User: The target is UPF0102 protein E2O51_02300, from a Gammaproteobacteria bacterium.

Target sequence: MTRQASGHSWEAVARDYLQTRGLRILKQRYRCRLGELDLVCSDGATIVIVEVRARKKGSLASAIESVDRKKRRKIIMATQHLLMCNPQWNTQPLRFDVFAVSDIDTTTPQFQWMQNAFDAD

Starting binder sequence: MKKKLEIKGVEVTITEKEKDNLRISVTKSDLLPIVLVIGEDEAILAISDKNGSRAYKIPSSAIKNRREFMLDFAEKEIKKLLSQ

Advisor: Every structure and outcome here is a model's prediction, plausible but not verified by measurement.

User: In predicted binding, is the binder's S48→V variant an improvement or a regression over the starting design?

Advisor: A regression. S48, on strand 5, rests against the target's Y17 and hydrogen-bonds to it. Valine lacks the hydroxyl and adds a branch, either of which may explain why the model finds no reliable pose. The starting design remains the reference, the best so far.

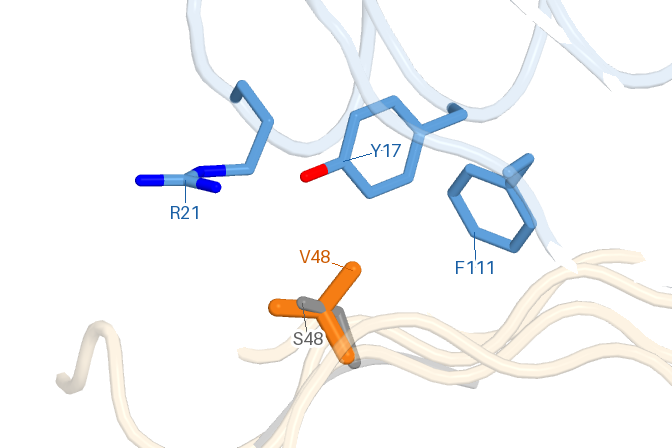
S48→V beside target Y17, R21 and F111, with the old side chain gray, the new one orange and target residues blue. Throughout, dashed lines are the polar contacts of just the one model drawn; only those that persist from model to model count as bonds in the text.

User: If S48→R + S53→L + A55→K go into the binder, is the modelled complex more or less stable?

Advisor: Much less stable, with no convincing pose. In the reference, S48 meets target Y17, while on strand 6 S53 touches target F111 and A55 lies against target W10 and P109. Three larger side chains probably crowd this face, though none can be blamed individually.

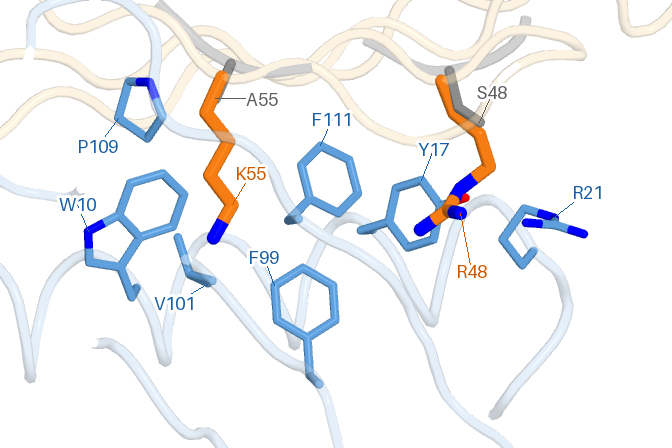
A55→K and S48→R, overlaid on the earlier pose, with target W10, Y17, P109 and F111.

User: Assuming the K19→H variant is built, is it expected to beat the reference at binding?

Advisor: Most likely, yes, and it becomes the reference. Neither side chain at this strand 2 position makes a steady contact, but the binder's K17 gains a salt bridge to target D16. Removing a positive charge near target R15 may help the strand settle.

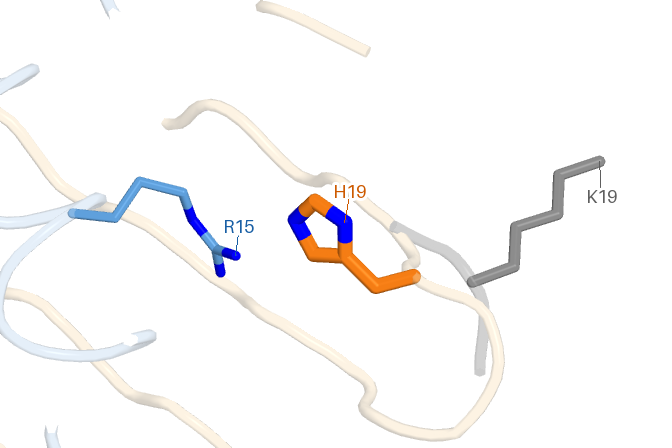
K19→H near target R15, with the old binder overlaid on the new pose.

User: Is P33→L + A46→Q + R54→Y a predicted improvement or a regression?

Advisor: A large regression, leaving no dependable pose. In the reference, P33 grazes target T20 and R21, A46 sits against target F111, and R54 brushes target P109 and F111. Polar glutamine may fit poorly against that aromatic ring, but its effect is not separated from the others.

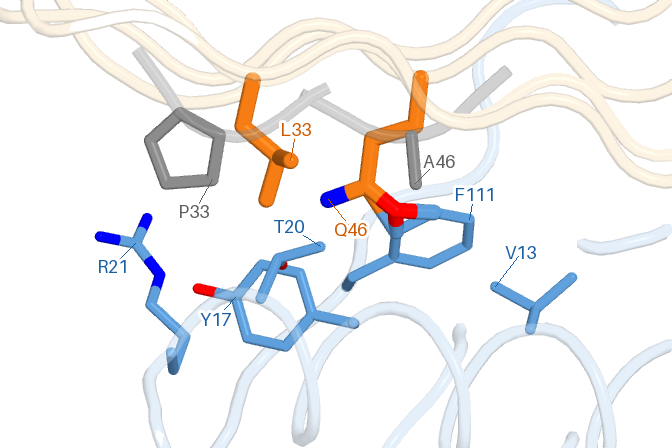
P33→L and A46→Q with target Y17, T20, R21 and F111.

User: With E11→D + T27→V + S53→N, is the computed complex more or less stable?

Advisor: More stable, and all three carry forward. Binder positions 11 and 27 make no steady contact before or after. N53 keeps serine's packing on target F111, and its amide adds a hydrogen bond to that residue's backbone. Elsewhere, the binder's H19 hydrogen-bonds to target Q28, and its D20 and L22 settle against target H8. The credit belongs to the set.

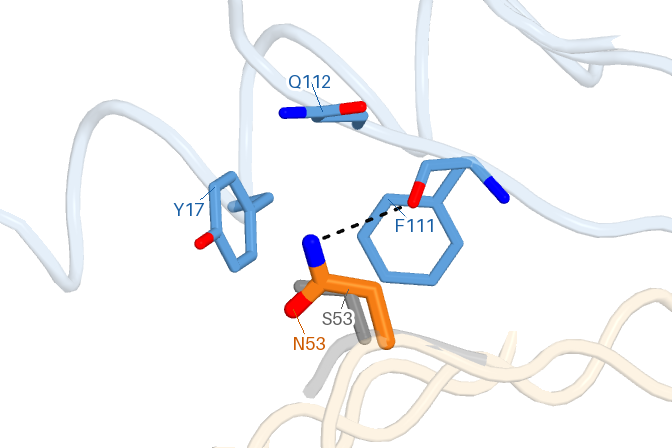
S53→N with target Y17, F111 and Q112.

User: Would an I24→Y variant be expected to outbind the reference?

Advisor: Probably not; it falls far short. I24, on strand 3, only skims target R15 and D16. Tyrosine packs against R15 and hydrogen-bonds to it, but the binder's H19 loses its packing there and K17 loses its salt bridge to D16. The ring seems to displace more useful contacts than it supplies.

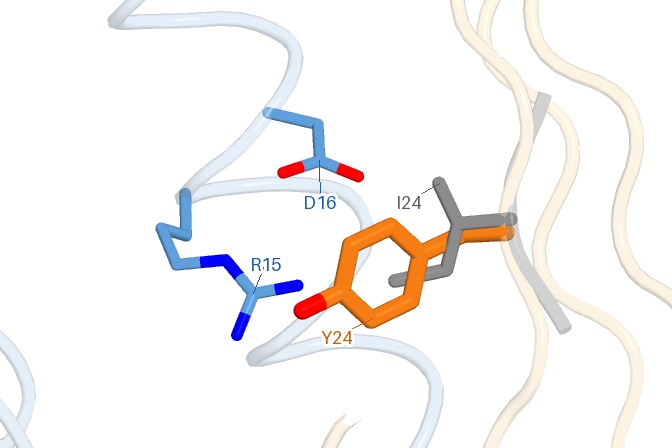
I24→Y with target R15 and D16.

User: For predicted binding, is L22→R + R54→L + K57→V a step forward or back?

Advisor: A long step back. L22 packs against target H8, whereas arginine brings a like charge close to target R15. L54 gains contact with target Q110. V57 touches target W10 but gives up K57's hydrogen bonds to the backbone of target I104 and T107. The binder's D20 also leaves H8. Repulsion and lost anchoring are both plausible causes.

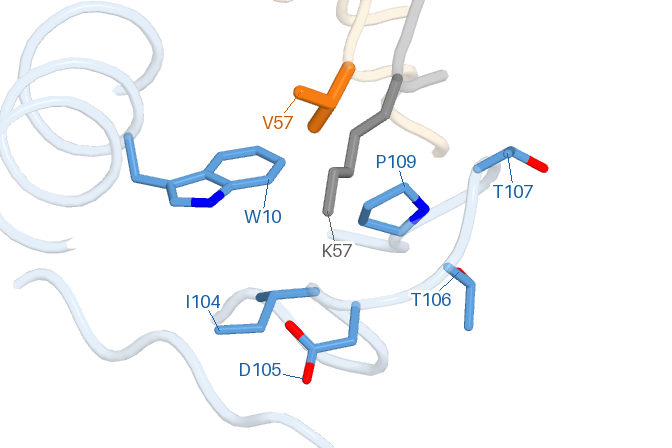
K57→V with target W10, I104, T107 and P109.

User: If V35→W goes in, does the modelled complex gain or lose stability?

Advisor: It loses a great deal. V35, on strand 4, fits against target D16 and Y17. Tryptophan keeps both, reaches target T20 and hydrogen-bonds to D16's backbone, yet the binder's P33 and S48 lose contact with Y17. Its bulk probably pushes those neighbors off the helix.

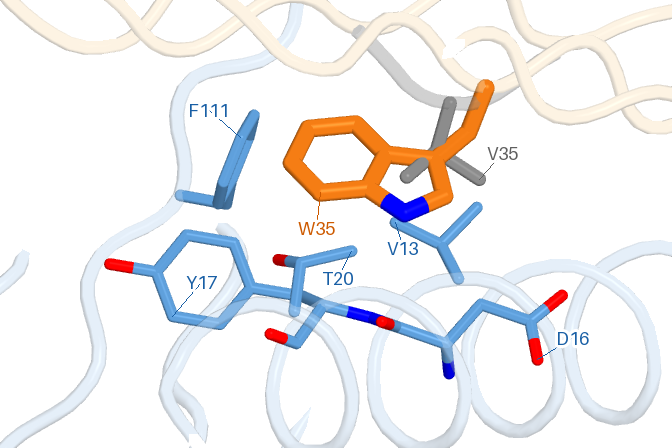
V35→W with target D16, Y17 and T20.

User: If built, is A55→I likely to beat the reference in predicted binding?

Advisor: Probably not; it trails badly and has no reliable pose. A55 nestles against target W10, P109 and F111, and its backbone hydrogen-bonds to that of P109. Such a close approach apparently leaves room for a methyl group but not a branched chain.

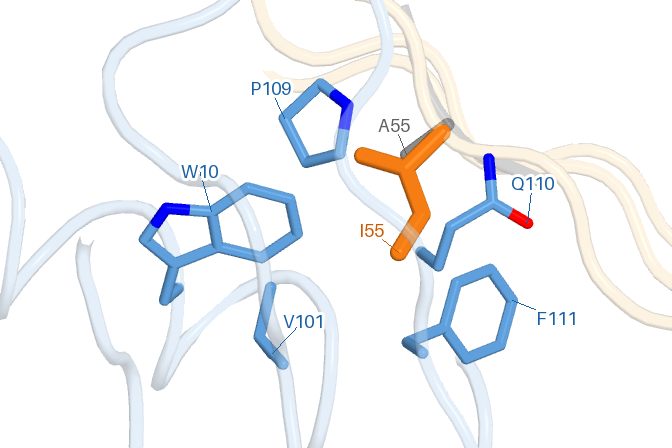
A55→I, overlaid on the earlier pose, with target W10, P109 and F111.

User: Does the model make V26→T + V37→I + K57→E an improvement or a regression?

Advisor: A severe regression, with the binder no longer convincingly placed. In the reference, V26 touches target D16, V37 fits against target S9, A12 and V13, and K57 grips the target's I104–P109 loop. Added polarity, extra bulk or the reversed charge could each be responsible.

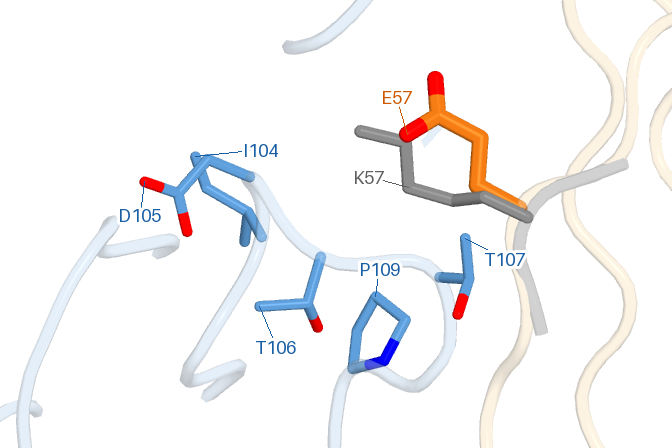
K57→E, overlaid on the earlier pose, with target I104, D105, T107 and P109.

User: Does N53→Y make the predicted complex more or less stable?

Advisor: Far less stable, and no clear pose emerges. N53 both packs against target F111 and hydrogen-bonds to its backbone. Tyrosine is probably too large to do the same, so this site seems to suit a short polar side chain.

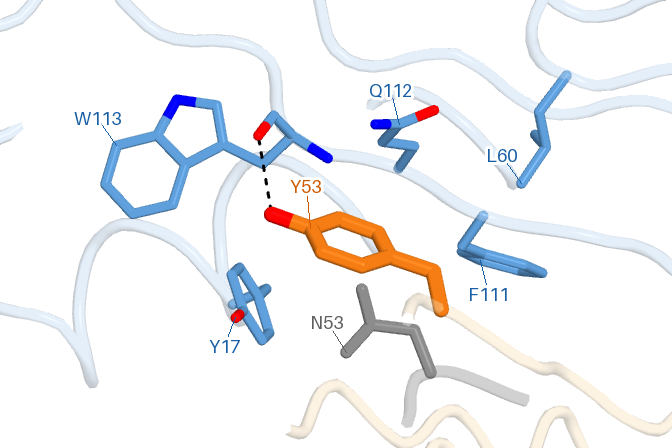
N53→Y with target Y17, F111, Q112 and W113.

User: Would a Y56→K variant be expected to beat the reference at binding?

Advisor: Most likely, yes, making it the new reference. Y56, on strand 6, lies against target T108, whereas lysine only brushes target T107 and P109. The contacts do not explain the gain.

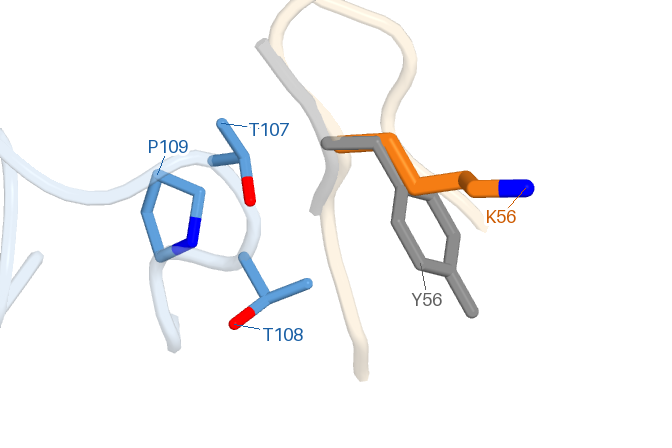
Y56→K with target T107, T108 and P109.

User: In computed binding, is I44→E an improvement or a regression?

Advisor: A large regression, without a trustworthy pose. I44, on strand 5, packs against S9, W10 and V13 of the target's helix. Glutamate would bury a charge in that largely nonpolar patch, which is probably costly.

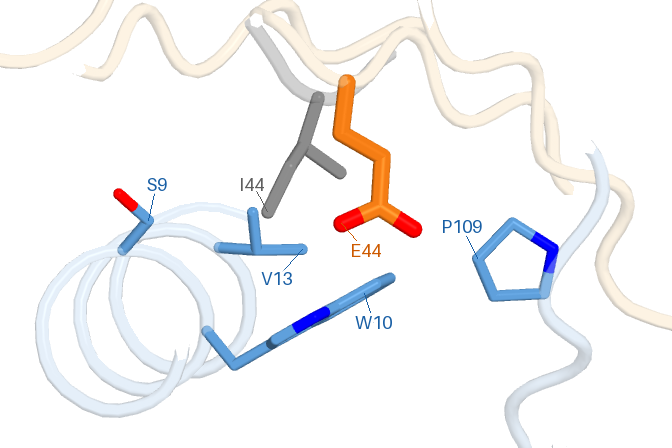
I44→E, overlaid on the earlier pose, with target S9, W10 and V13.

User: With P33→T in the binder, is the modelled complex more or less stable?

Advisor: Much less stable; the model cannot settle on a pose. P33, on strand 4, rests against target T20. That modest contact hardly explains so large a loss, so proline's rigid backbone may be what matters.

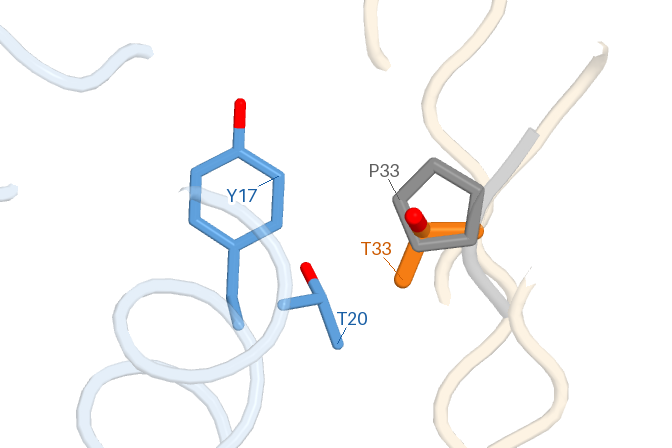
P33→T, overlaid on the earlier pose, with target Y17 and T20.

User: Assuming I44→F is built, is it predicted to outbind the reference?

Advisor: Probably not; it falls well short, with no dependable pose. Phenylalanine is hydrophobic, but its broad ring may not fit where isoleucine meets target S9, W10 and V13. Together with the glutamate result, this suggests that both shape and nonpolar character count.

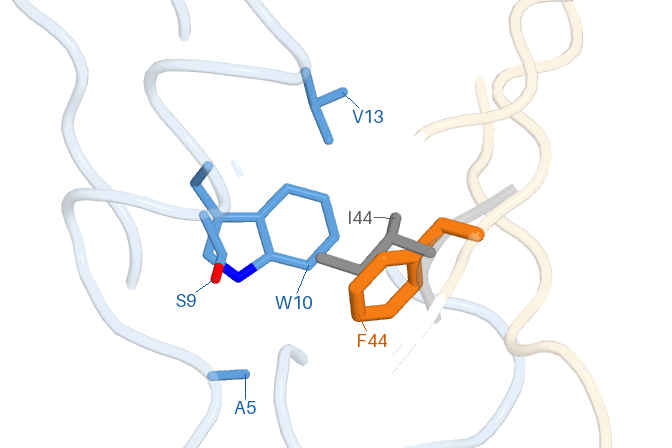
I44→F with target A5, S9, W10 and V13.

User: Is H19→E a predicted improvement or a regression?

Advisor: Neither; it performs on par, and the reference keeps histidine. H19 packs against target R15 and hydrogen-bonds to target Q28. Glutamate trades these for a salt bridge to R15, while the binder's K17 loses its hydrogen bond to target Q19. The gain and losses appear to cancel.

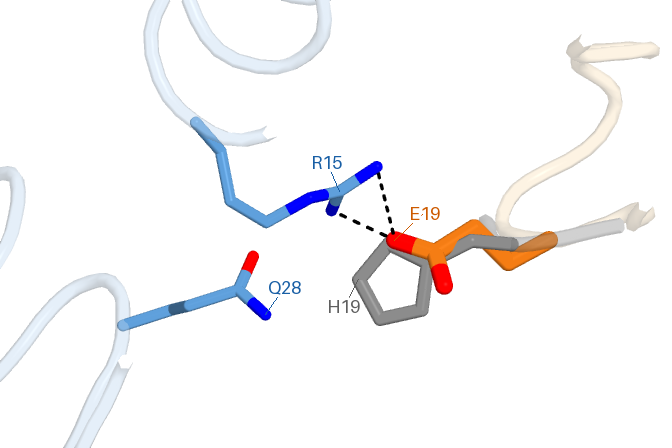
H19→E with target R15 and Q28.

User: If K28→E goes in, is the computed complex more or less stable?

Advisor: About equally stable, so lysine stays. Both side chains at this strand 3 position lean on target T20, suggesting that the contact depends on their carbon stems rather than their charge.

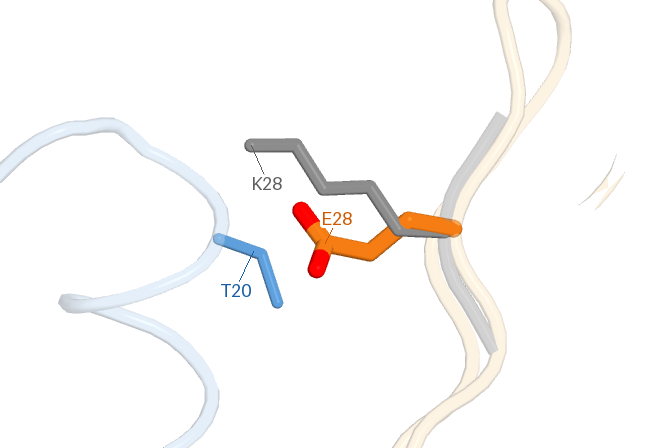
K28→E with target T20.

User: Would D20→H + V37→T + S48→H be expected to beat the reference at binding?

Advisor: Probably not; it falls far behind. The binder's loop residue D20 contacts target H8 and forms a salt bridge to target R29, while histidine holds neither. T37 keeps only target V13, losing S9 and A12. H48 retains target Y17 and adds R21. The binder's I24 and N53 gain contacts, but V26, V35 and I44 each lose some. The fit along the helix seems to loosen, with no single mutation identifiable as the cause.

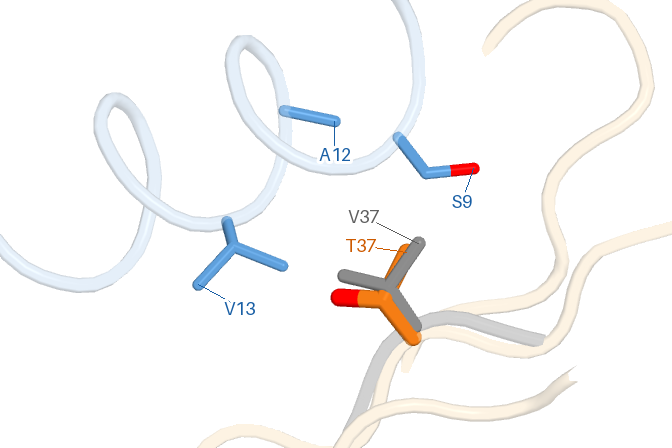
V37→T with target S9, A12 and V13.

User: In predicted binding, is K57→N an improvement or a regression?

Advisor: A large regression. K57 hydrogen-bonds to the backbone of target I104, pairs backbones with T107, and packs against T107 and P109. Asparagine makes no steady contact, the binder shifts, and its K28 and V35 lose target T20 and Y17, respectively. Lysine's reach and amino tip probably help anchor the pose.

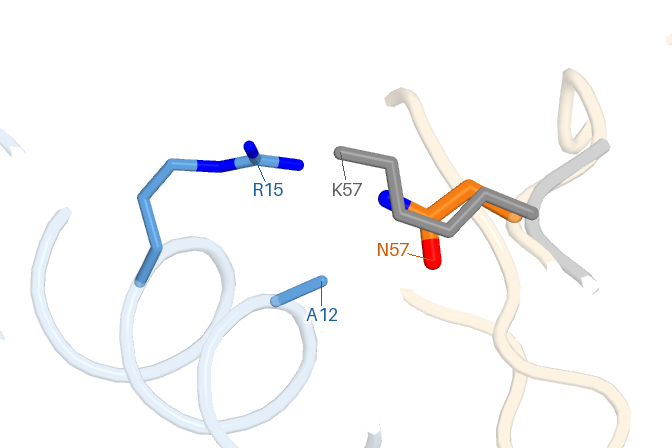
K57→N, with the old binder overlaid on the new pose and target A12 and R15 drawn.

User: Which design is best overall, and what does this target want from a binder?

Advisor: The best carries E11→D + K19→H + T27→V + S53→N + Y56→K and is predicted to bind far better than the start.

Final sequence: MKKKLEIKGVDVTITEKEHDNLRISVVKSDLLPIVLVIGEDEAILAISDKNGNRAKKIPSSAIKNRREFMLDFAEKEIKKLLSQ

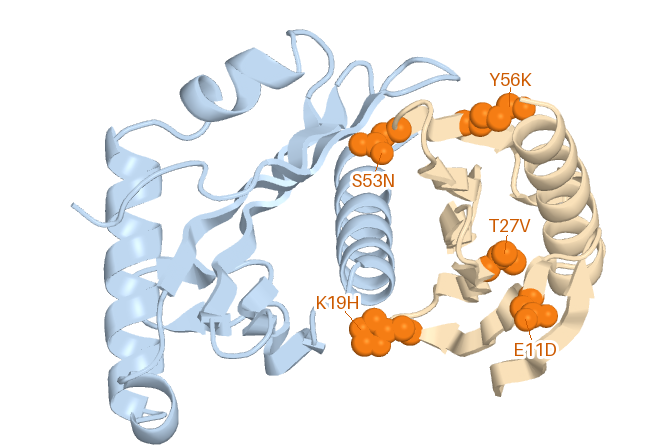
The whole final complex, with the target pale blue, the binder pale orange and side chains that differ from the start as orange spheres.

The predictions favor a close-fitting sheet against the target's helix from S9 to T20. Binder V35, V37 and I44 supply moderately sized aliphatic side chains, while small A46, S48 and A55 lie against target F111, Y17 and P109. Proline is preferred at binder position 33.

They also favor polar anchors around that core: K57 for the target's I104–P109 loop, a short polar residue such as N53 for the backbone of target F111, K17 for target D16, and D20 for target H8 and R29. Binder position 19, near target R15, accepts histidine or glutamate, position 28 tolerates either charge, and position 56 does better with lysine than tyrosine.

The modelled results argue against aromatic bulk at binder positions 24, 35, 44 and 53, branched side chains at 48 and 55, a buried charge at 44, and shortening K57. A new contact appears to be worth little if it dislodges those around it.